Shaping a minibinder against an SseB domain protein from Thomasclavelia

The binder covers a patch of the target where helix meets loop, and where aliphatic and aromatic side chains lie among lysine, arginine and acidic residues. The target is an SseB protein N-terminal domain-containing protein from Thomasclavelia, and the sequence shown may be one domain of it. All structures and outcomes here are computed predictions, and none has been tested by experiment.

Target sequence: MIYNYQNNNDLDSLRDILEYLKSNPVYIITKIKISKKRLLTLSKDEIKFLLENPVSIDNKLYFSIFSKKVSKYCLELKLIDYLKLMKKLNVNAIVIDHNLESRLFLSKDTIEYLKYIIAFK

Starting binder sequence: PSEDARRALERLKRAVERLQRGEPPEDDDDQFRMWLALVRLIREFKDDPELHREAIRAWDAFLRAA

Folding the sequences together gives this model.
């Protein structure tokens, strides 16, 4: 029941995704050069403006991250960092590499499972 | 508006020109400090239409150059 995963449909795929997110950097786009320390202190409105996040896809909001550097300014984040930003933005879903055919959507249920495993609460 | 605010705008305009020429930022937060300073000047100059317009133009130029 807890593992009713809509994007990959099995536990092994979910575990692979979680291991990837835990073991590898992800990137977010910023309009200007900014340190990670400063980024994590920004207000909700500053985040929306400077990061152009969240994005709307088919009338649903996603936190947009990338597996590779994709623009002039990208910040490398770890899982705990972007989960904090998502909480501040009140966004519960992730899109990875939305500009590519290999894009991956992680639903709210998947993210809640991730939080449970790593105990971010 | 205060003399310090007018001097700050002129310093920021020169900093934007350096950015437009491709000069690297001094540190990882140089552009964030520029952005924040420009936003504050736009607010401070709200009752001076000429300086307000200048601050907005500098802010727009900064975002295009960054």
């Amino acid at each position: 029941m807890i593992y009713n995963y809509q994007n990959n449909n099995d536990l092994d795929s979910l575990r692979d995704i979680l291991e990837y997110l835990k073991s590898n950097p992800v990137y977010i786009i910023t309009k200007i050069k900014i340190s990670k320390k400063r980024l994590l202190t920004l207000s909700k409105d500053e985040i929306k403006f400077l990061l152009e996040n969240p994005v709307s896809i088919d009338n649903k909001l996603y936190f947009s991250i990338f597996s590779k550097k994709v623009s002039k300014y990208c910040l490398e984040l770890k899982l705990i960092d972007y989960l904090k930003l998502m909480k501040k933005l009140n966004v519960n879903a992730i899109v990875i590499d939305h500009n590519l055919e290999s894009r991956l959507f992680l639903s709210k249920d998947t993210i809640e499972y991730l939080k449970y495993i790593i105990a971010f609460k | 508006p205060s003399e310090d605010a007018r001097r700050a705008l002129e310093r920021l305009k020169r900093a934007v020109e350096r950015l437009q020429r491709g000069e690297p930022p001094e540190d990882d937060d140089d552009q964030f400090r520029m952005w924040l300073a420009l936003v504050r000047l736009i607010r401070e100059f709200k009752d001076d239409p000429e300086l307000h317009r200048e601050a907005i133009r500098a802010w727009d130029a900064f975002l295009r150059a960054a």

The binder has 66 residues and three helices. At the start, Phe32 and Trp35 on its second helix cover the target's hydrophobic side chains, while Asp28, Asp29 and Gln31 make polar contacts alongside. The third helix and the C-terminus add further contacts. Each trial alters the best design so far and is compared with it.

The first trial is A66V. The binder's terminal Ala66 rests on target Ile32 and hydrogen-bonds through its backbone to Lys72. The variant is a poorer predicted binder. It has no reliable bound pose, so the cause is unclear, though the branched side chain may fit badly in this arrangement of the interface.

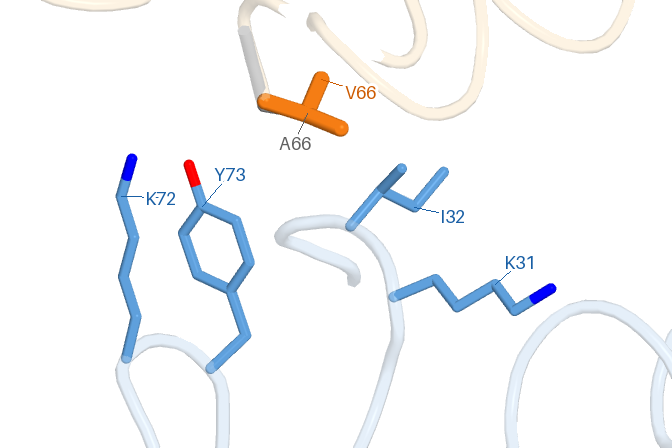
A66V beside target Lys31, Ile32, Lys72 and Tyr73, with the old side chain gray, the new one orange and target residues blue. Dashes in these pictures mark polar contacts in a single prediction; the text counts only contacts that most of the models share.

The second trial pairs Q31M with A65W. Binder Gln31 lies against target Lys33 and hydrogen-bonds to its backbone and to Tyr73, while the backbone of binder Ala65 bonds to target Lys72. Together they are predicted to weaken binding, and the complex becomes uncertain. Methionine cannot replace the amide's hydrogen bonds and tryptophan adds much bulk, so either could be responsible.

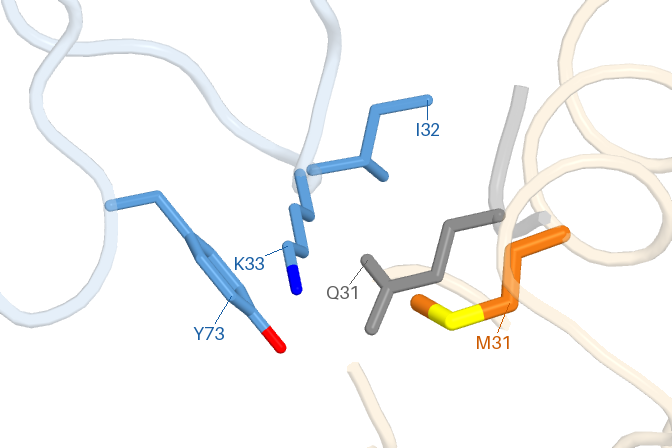
Q31M with target Ile32, Lys33 and Tyr73.

The third trial, Q31A, changes only the glutamine that bonds to target Lys33 and Tyr73. This design is expected to be a weaker binder. Again no dependable pose emerges, which suggests that the starting arrangement relies on the glutamine's contacts.

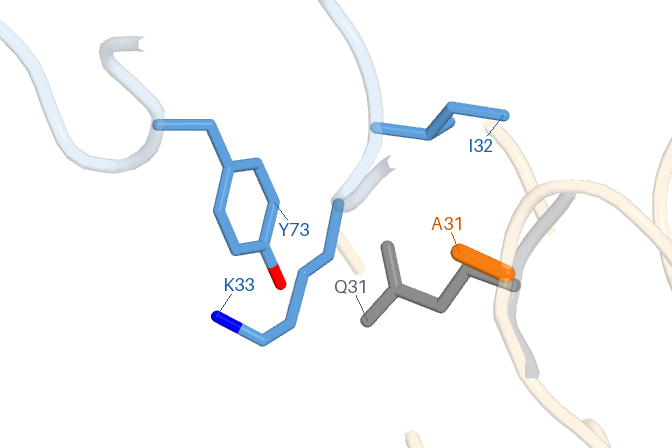
Q31A, laid onto the earlier design's pose, with target Ile32, Lys33 and Tyr73.

In the fourth trial, W35F replaces the binder tryptophan that lies on target Ile32, Glu46, Phe49 and Leu50. The substitution is predicted to strengthen binding and is carried forward. The pose shifts, and Phe35 meets target Ile32, Leu42, Glu46 and Leu50. Binder Val39 and Ile42 now reach target Phe49, and binder Asp29 forms a salt bridge with target Arg38. In exchange, binder Asp28 loses its salt bridge to target Lys33 and its contact with Ser35, and Asp29 loses its bond to that serine's backbone. The smaller ring probably lets the helix settle more fully against the hydrophobic surface.

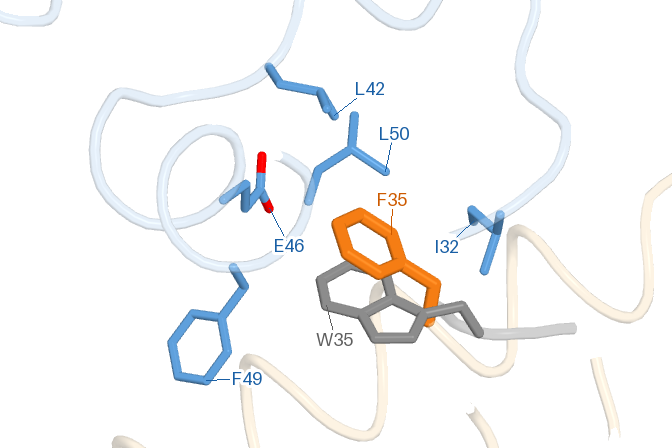
W35F among target Ile32, Leu42, Glu46, Phe49 and Leu50.

The fifth trial combines F32S and F35L. Binder Phe32 covers target Ile34, Arg38 and Leu42, next to the surface under Phe35. The result is a far poorer predicted binder, with no trustworthy placement on the target. Losing both rings probably strips away too much nonpolar packing, although their shares cannot be separated.

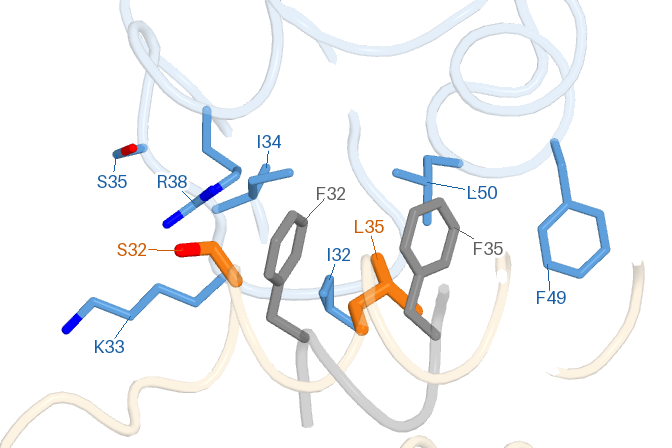
F35L and F32S with target Ile32, Lys33, Ile34, Ser35, Arg38, Phe49 and Leu50.

The sixth trial makes F35V and V39P. Binder Phe35 sits on target Ile32, Leu42, Glu46 and Leu50, and binder Val39 touches target Phe49. Binding is predicted to weaken greatly, and the model settles on no firm pose. Valine may be too short to fill the ring's place, and proline is likely to disturb the helix that bears both positions.

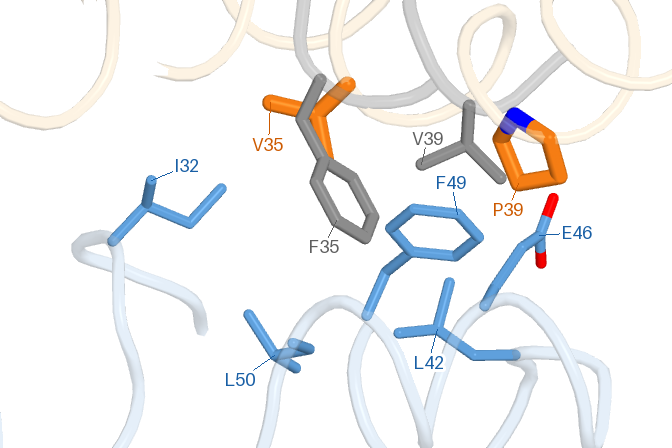
F35V and V39P, laid onto the earlier design's pose, with target Ile32, Leu42, Glu46, Phe49 and Leu50.

The seventh trial joins E54Q to A66V. Binder Glu54, on the third helix, has no lasting contact with the target, and Ala66 now offers only its backbone bond to target Lys72. The variant is expected to be a stronger binder, and both substitutions are kept. Gln54 stays clear of the target, while the Val66 backbone bonds to Tyr73 as well as Lys72. Since A66V alone fared worse in the starting design, the shifted pose may suit valine better, or the gain may come from removing the charge at position 54.

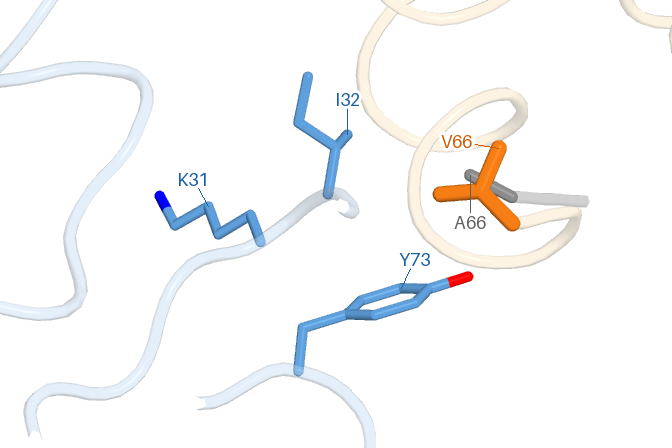
A66V near target Lys31, Ile32 and Tyr73.

The eighth trial introduces D29W and V66E. Binder Asp29 holds the salt bridge to target Arg38, and the Val66 backbone bonds to target Lys72 and Tyr73. This pair is predicted to weaken binding severely, leaving the pose unresolved. Tryptophan cannot keep the salt bridge, and glutamate brings extra charge near target Ile32. Either is a plausible cause.

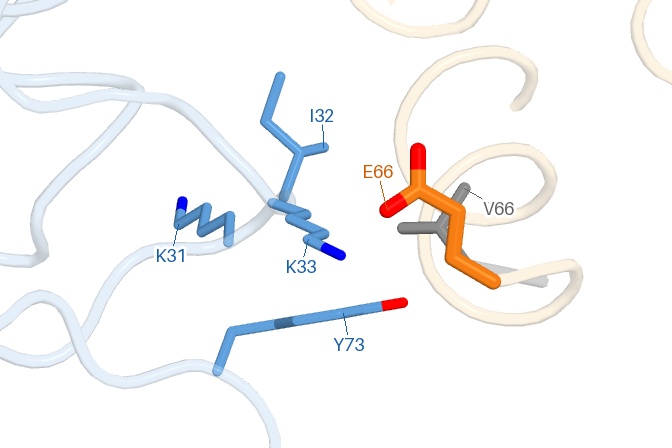
V66E with target Lys31, Ile32, Lys33 and Tyr73.

F32E and L63E make up the ninth trial. Binder Phe32 lies over target Ile34, Arg38 and Leu42, and binder Leu63 leans on target Lys31. A much weaker binder is expected, and no convincing complex forms. Although each glutamate replaces a residue that touched a basic side chain, any attraction seems insufficient to repay the lost nonpolar packing.

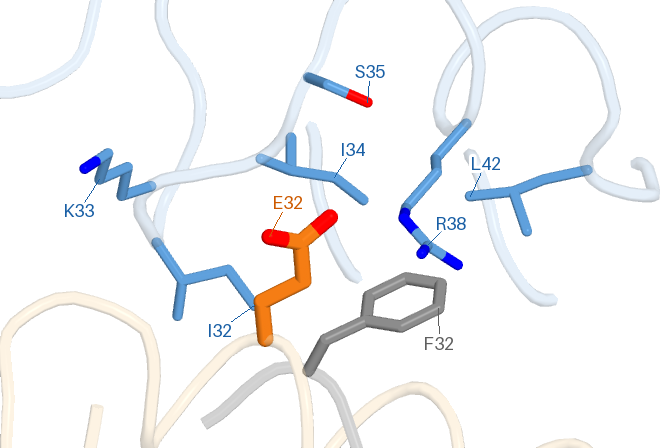
F32E with target Ile32, Lys33, Ile34, Ser35, Arg38 and Leu42.

The tenth trial brings Q31V and I56M. By now binder Gln31 only grazes target Ile32 and Tyr73, and binder Ile56 makes no regular contact. The outcome is a better predicted binder, which becomes the best design so far. Val31 packs against target Ile32, while Met56 remains out of contact. With the glutamine's original hydrogen bonds already gone, a compact hydrophobic group may be more useful here, though a contribution from I56M cannot be excluded.

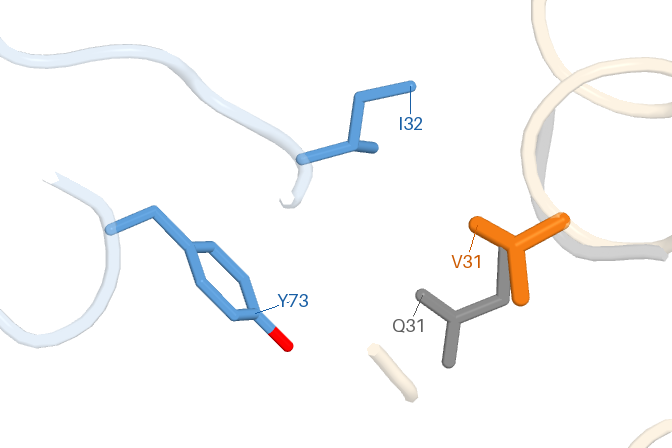
Q31V beside target Ile32 and Tyr73.

In the eleventh trial, E50D accompanies W59Y. Binder Glu50 does not engage the target, whereas binder Trp59 rests on target Phe49. The variant is expected to be a weaker binder. Asp50 makes no steady contact, and Tyr59 keeps the packing and adds a hydrogen bond to the Phe49 backbone. Binder Asp28 also reaches target Lys33, and the Val66 backbone bonds to target Tyr73, a link absent from the best design so far. These added contacts do not explain the decline.

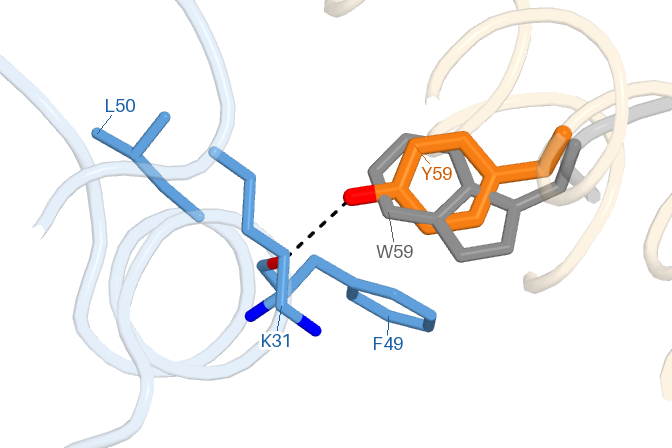
W59Y with target Lys31, Phe49 and Leu50.

The twelfth trial makes P1S and R43L. Binder Pro1 has no stable contact, while binder Arg43 lies along target Asp45 and forms a salt bridge with it. Predicted binding is weaker. Ser1 stays out of the interface, and Leu43 still touches Asp45 but cannot pair with its charge. A new salt bridge from binder Arg40 to target Glu46 apparently fails to compensate, although P1S may also play a part.

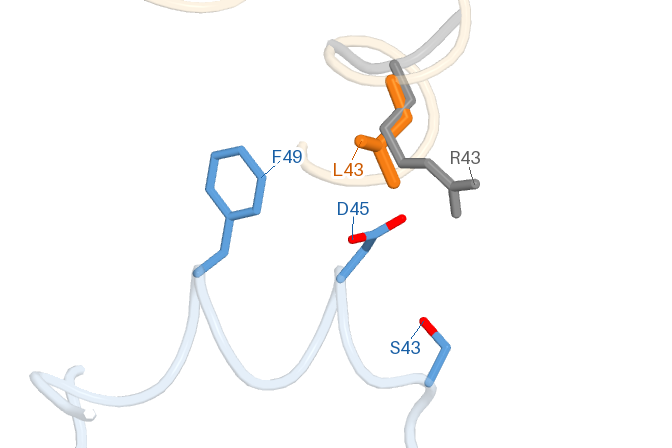
R43L with target Ser43, Asp45 and Phe49.

The thirteenth trial combines D28E and F32M. Binder Asp28 just brushes target Arg38, and Phe32 covers target Ile34, Arg38 and Leu42. This is a much poorer predicted binder. Glu28 makes only a marginal contact with target Lys33, and Met32 keeps Ile34 and Arg38 but loses Leu42. Every trial that replaces Phe32 fares badly, suggesting a need for the broad ring, though each includes a second substitution.

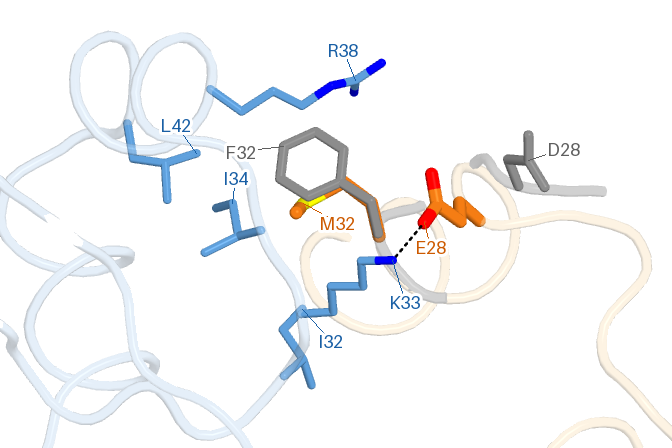
F32M and D28E with target Ile32, Lys33, Ile34, Arg38 and Leu42.

The fourteenth trial applies W59Y alone, exchanging the tryptophan that rests on target Phe49. It is predicted to weaken binding. Tyr59 again packs on Phe49 and bonds to its backbone, and binder Asp28 again reaches target Lys33. The tyrosine is therefore enough to cause a decline, perhaps because the larger indole offers packing that a hydrogen bond cannot replace.

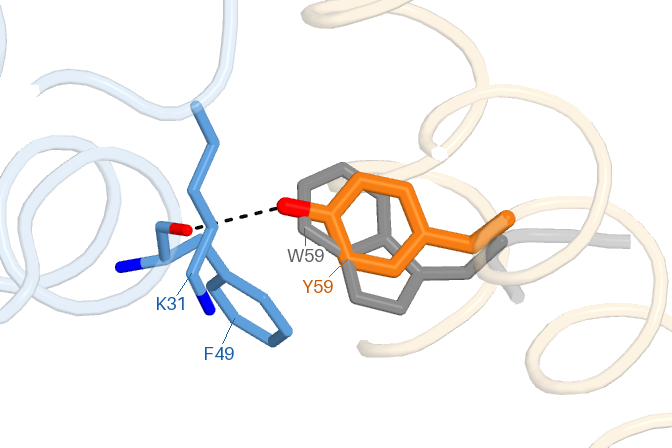
W59Y beside target Lys31 and Phe49.

The fifteenth trial, A61D, alters a third-helix residue with no steady target contact. The design is a poorer predicted binder. Asp61 also stays off the target, so contacts give no explanation. Aspartate favors helices less than alanine does and may unsettle the binder itself.

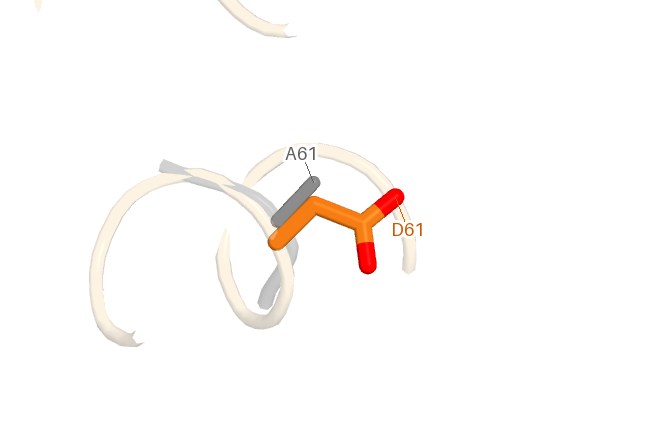
A61D, with no target residue close enough to be drawn.

The sixteenth trial is E10A, at a first-helix position that does not engage the target. Predicted binding is essentially unchanged, and the substitution is not kept. Ala10 likewise makes no lasting contact, consistent with a minor role for this position.

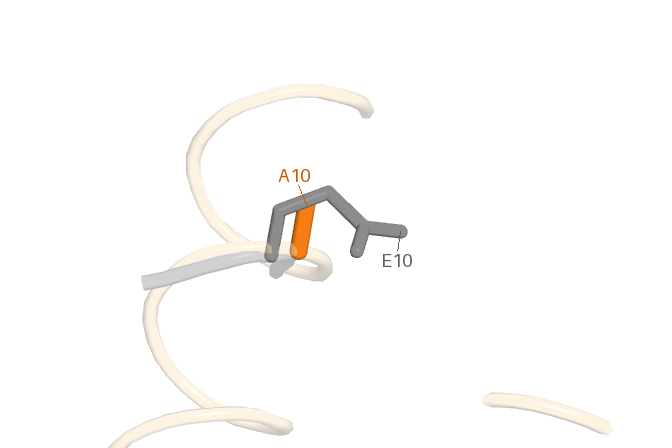
E10A, with no target residue near enough to be shown.

The best design overall comes from the tenth trial and carries Q31V, W35F, E54Q, I56M and A66V. It is expected to be a far stronger binder than the starting design, and its interface is modelled with confidence.

Final binder sequence: PSEDARRALERLKRAVERLQRGEPPEDDDDVFRMFLALVRLIREFKDDPELHRQAMRAWDAFLRAV

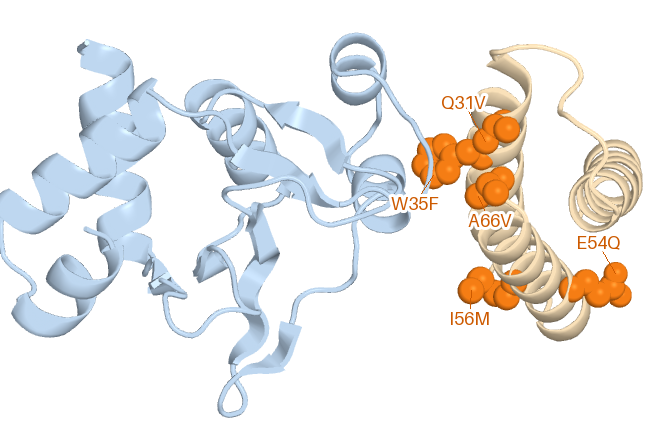
The whole final complex, with the target pale blue, the binder pale orange and side chains that differ from the start as orange spheres.

The predictions favor a binder that covers the target's hydrophobic patch with well-fitted nonpolar side chains. Phenylalanine suits position 32, over target Ile34, Arg38 and Leu42. It also suits position 35 better than tryptophan, finally contacting target Ile32, Leu42, Glu46, Phe49 and Leu50. Binder Val39, Ile42 and Trp59 surround target Phe49, with tryptophan preferred to tyrosine at 59. Binder Val31 and Phe62 meet target Ile32, Leu36 meets Glu46, and Leu63 meets Lys31.

Around this core, the favored design pairs binder Asp29 with target Arg38 and binder Arg43 with target Asp45, and bonds its terminal backbone to target Lys72. The predictions caution against giving up these salt bridges, removing the rings at 32 and 35, putting charge on packing positions, or placing proline or aspartate within the contacting helices, though much of this evidence comes from paired substitutions. Preferences at positions 31 and 66 appear to depend on the pose, so they need to be judged again whenever the central packing changes.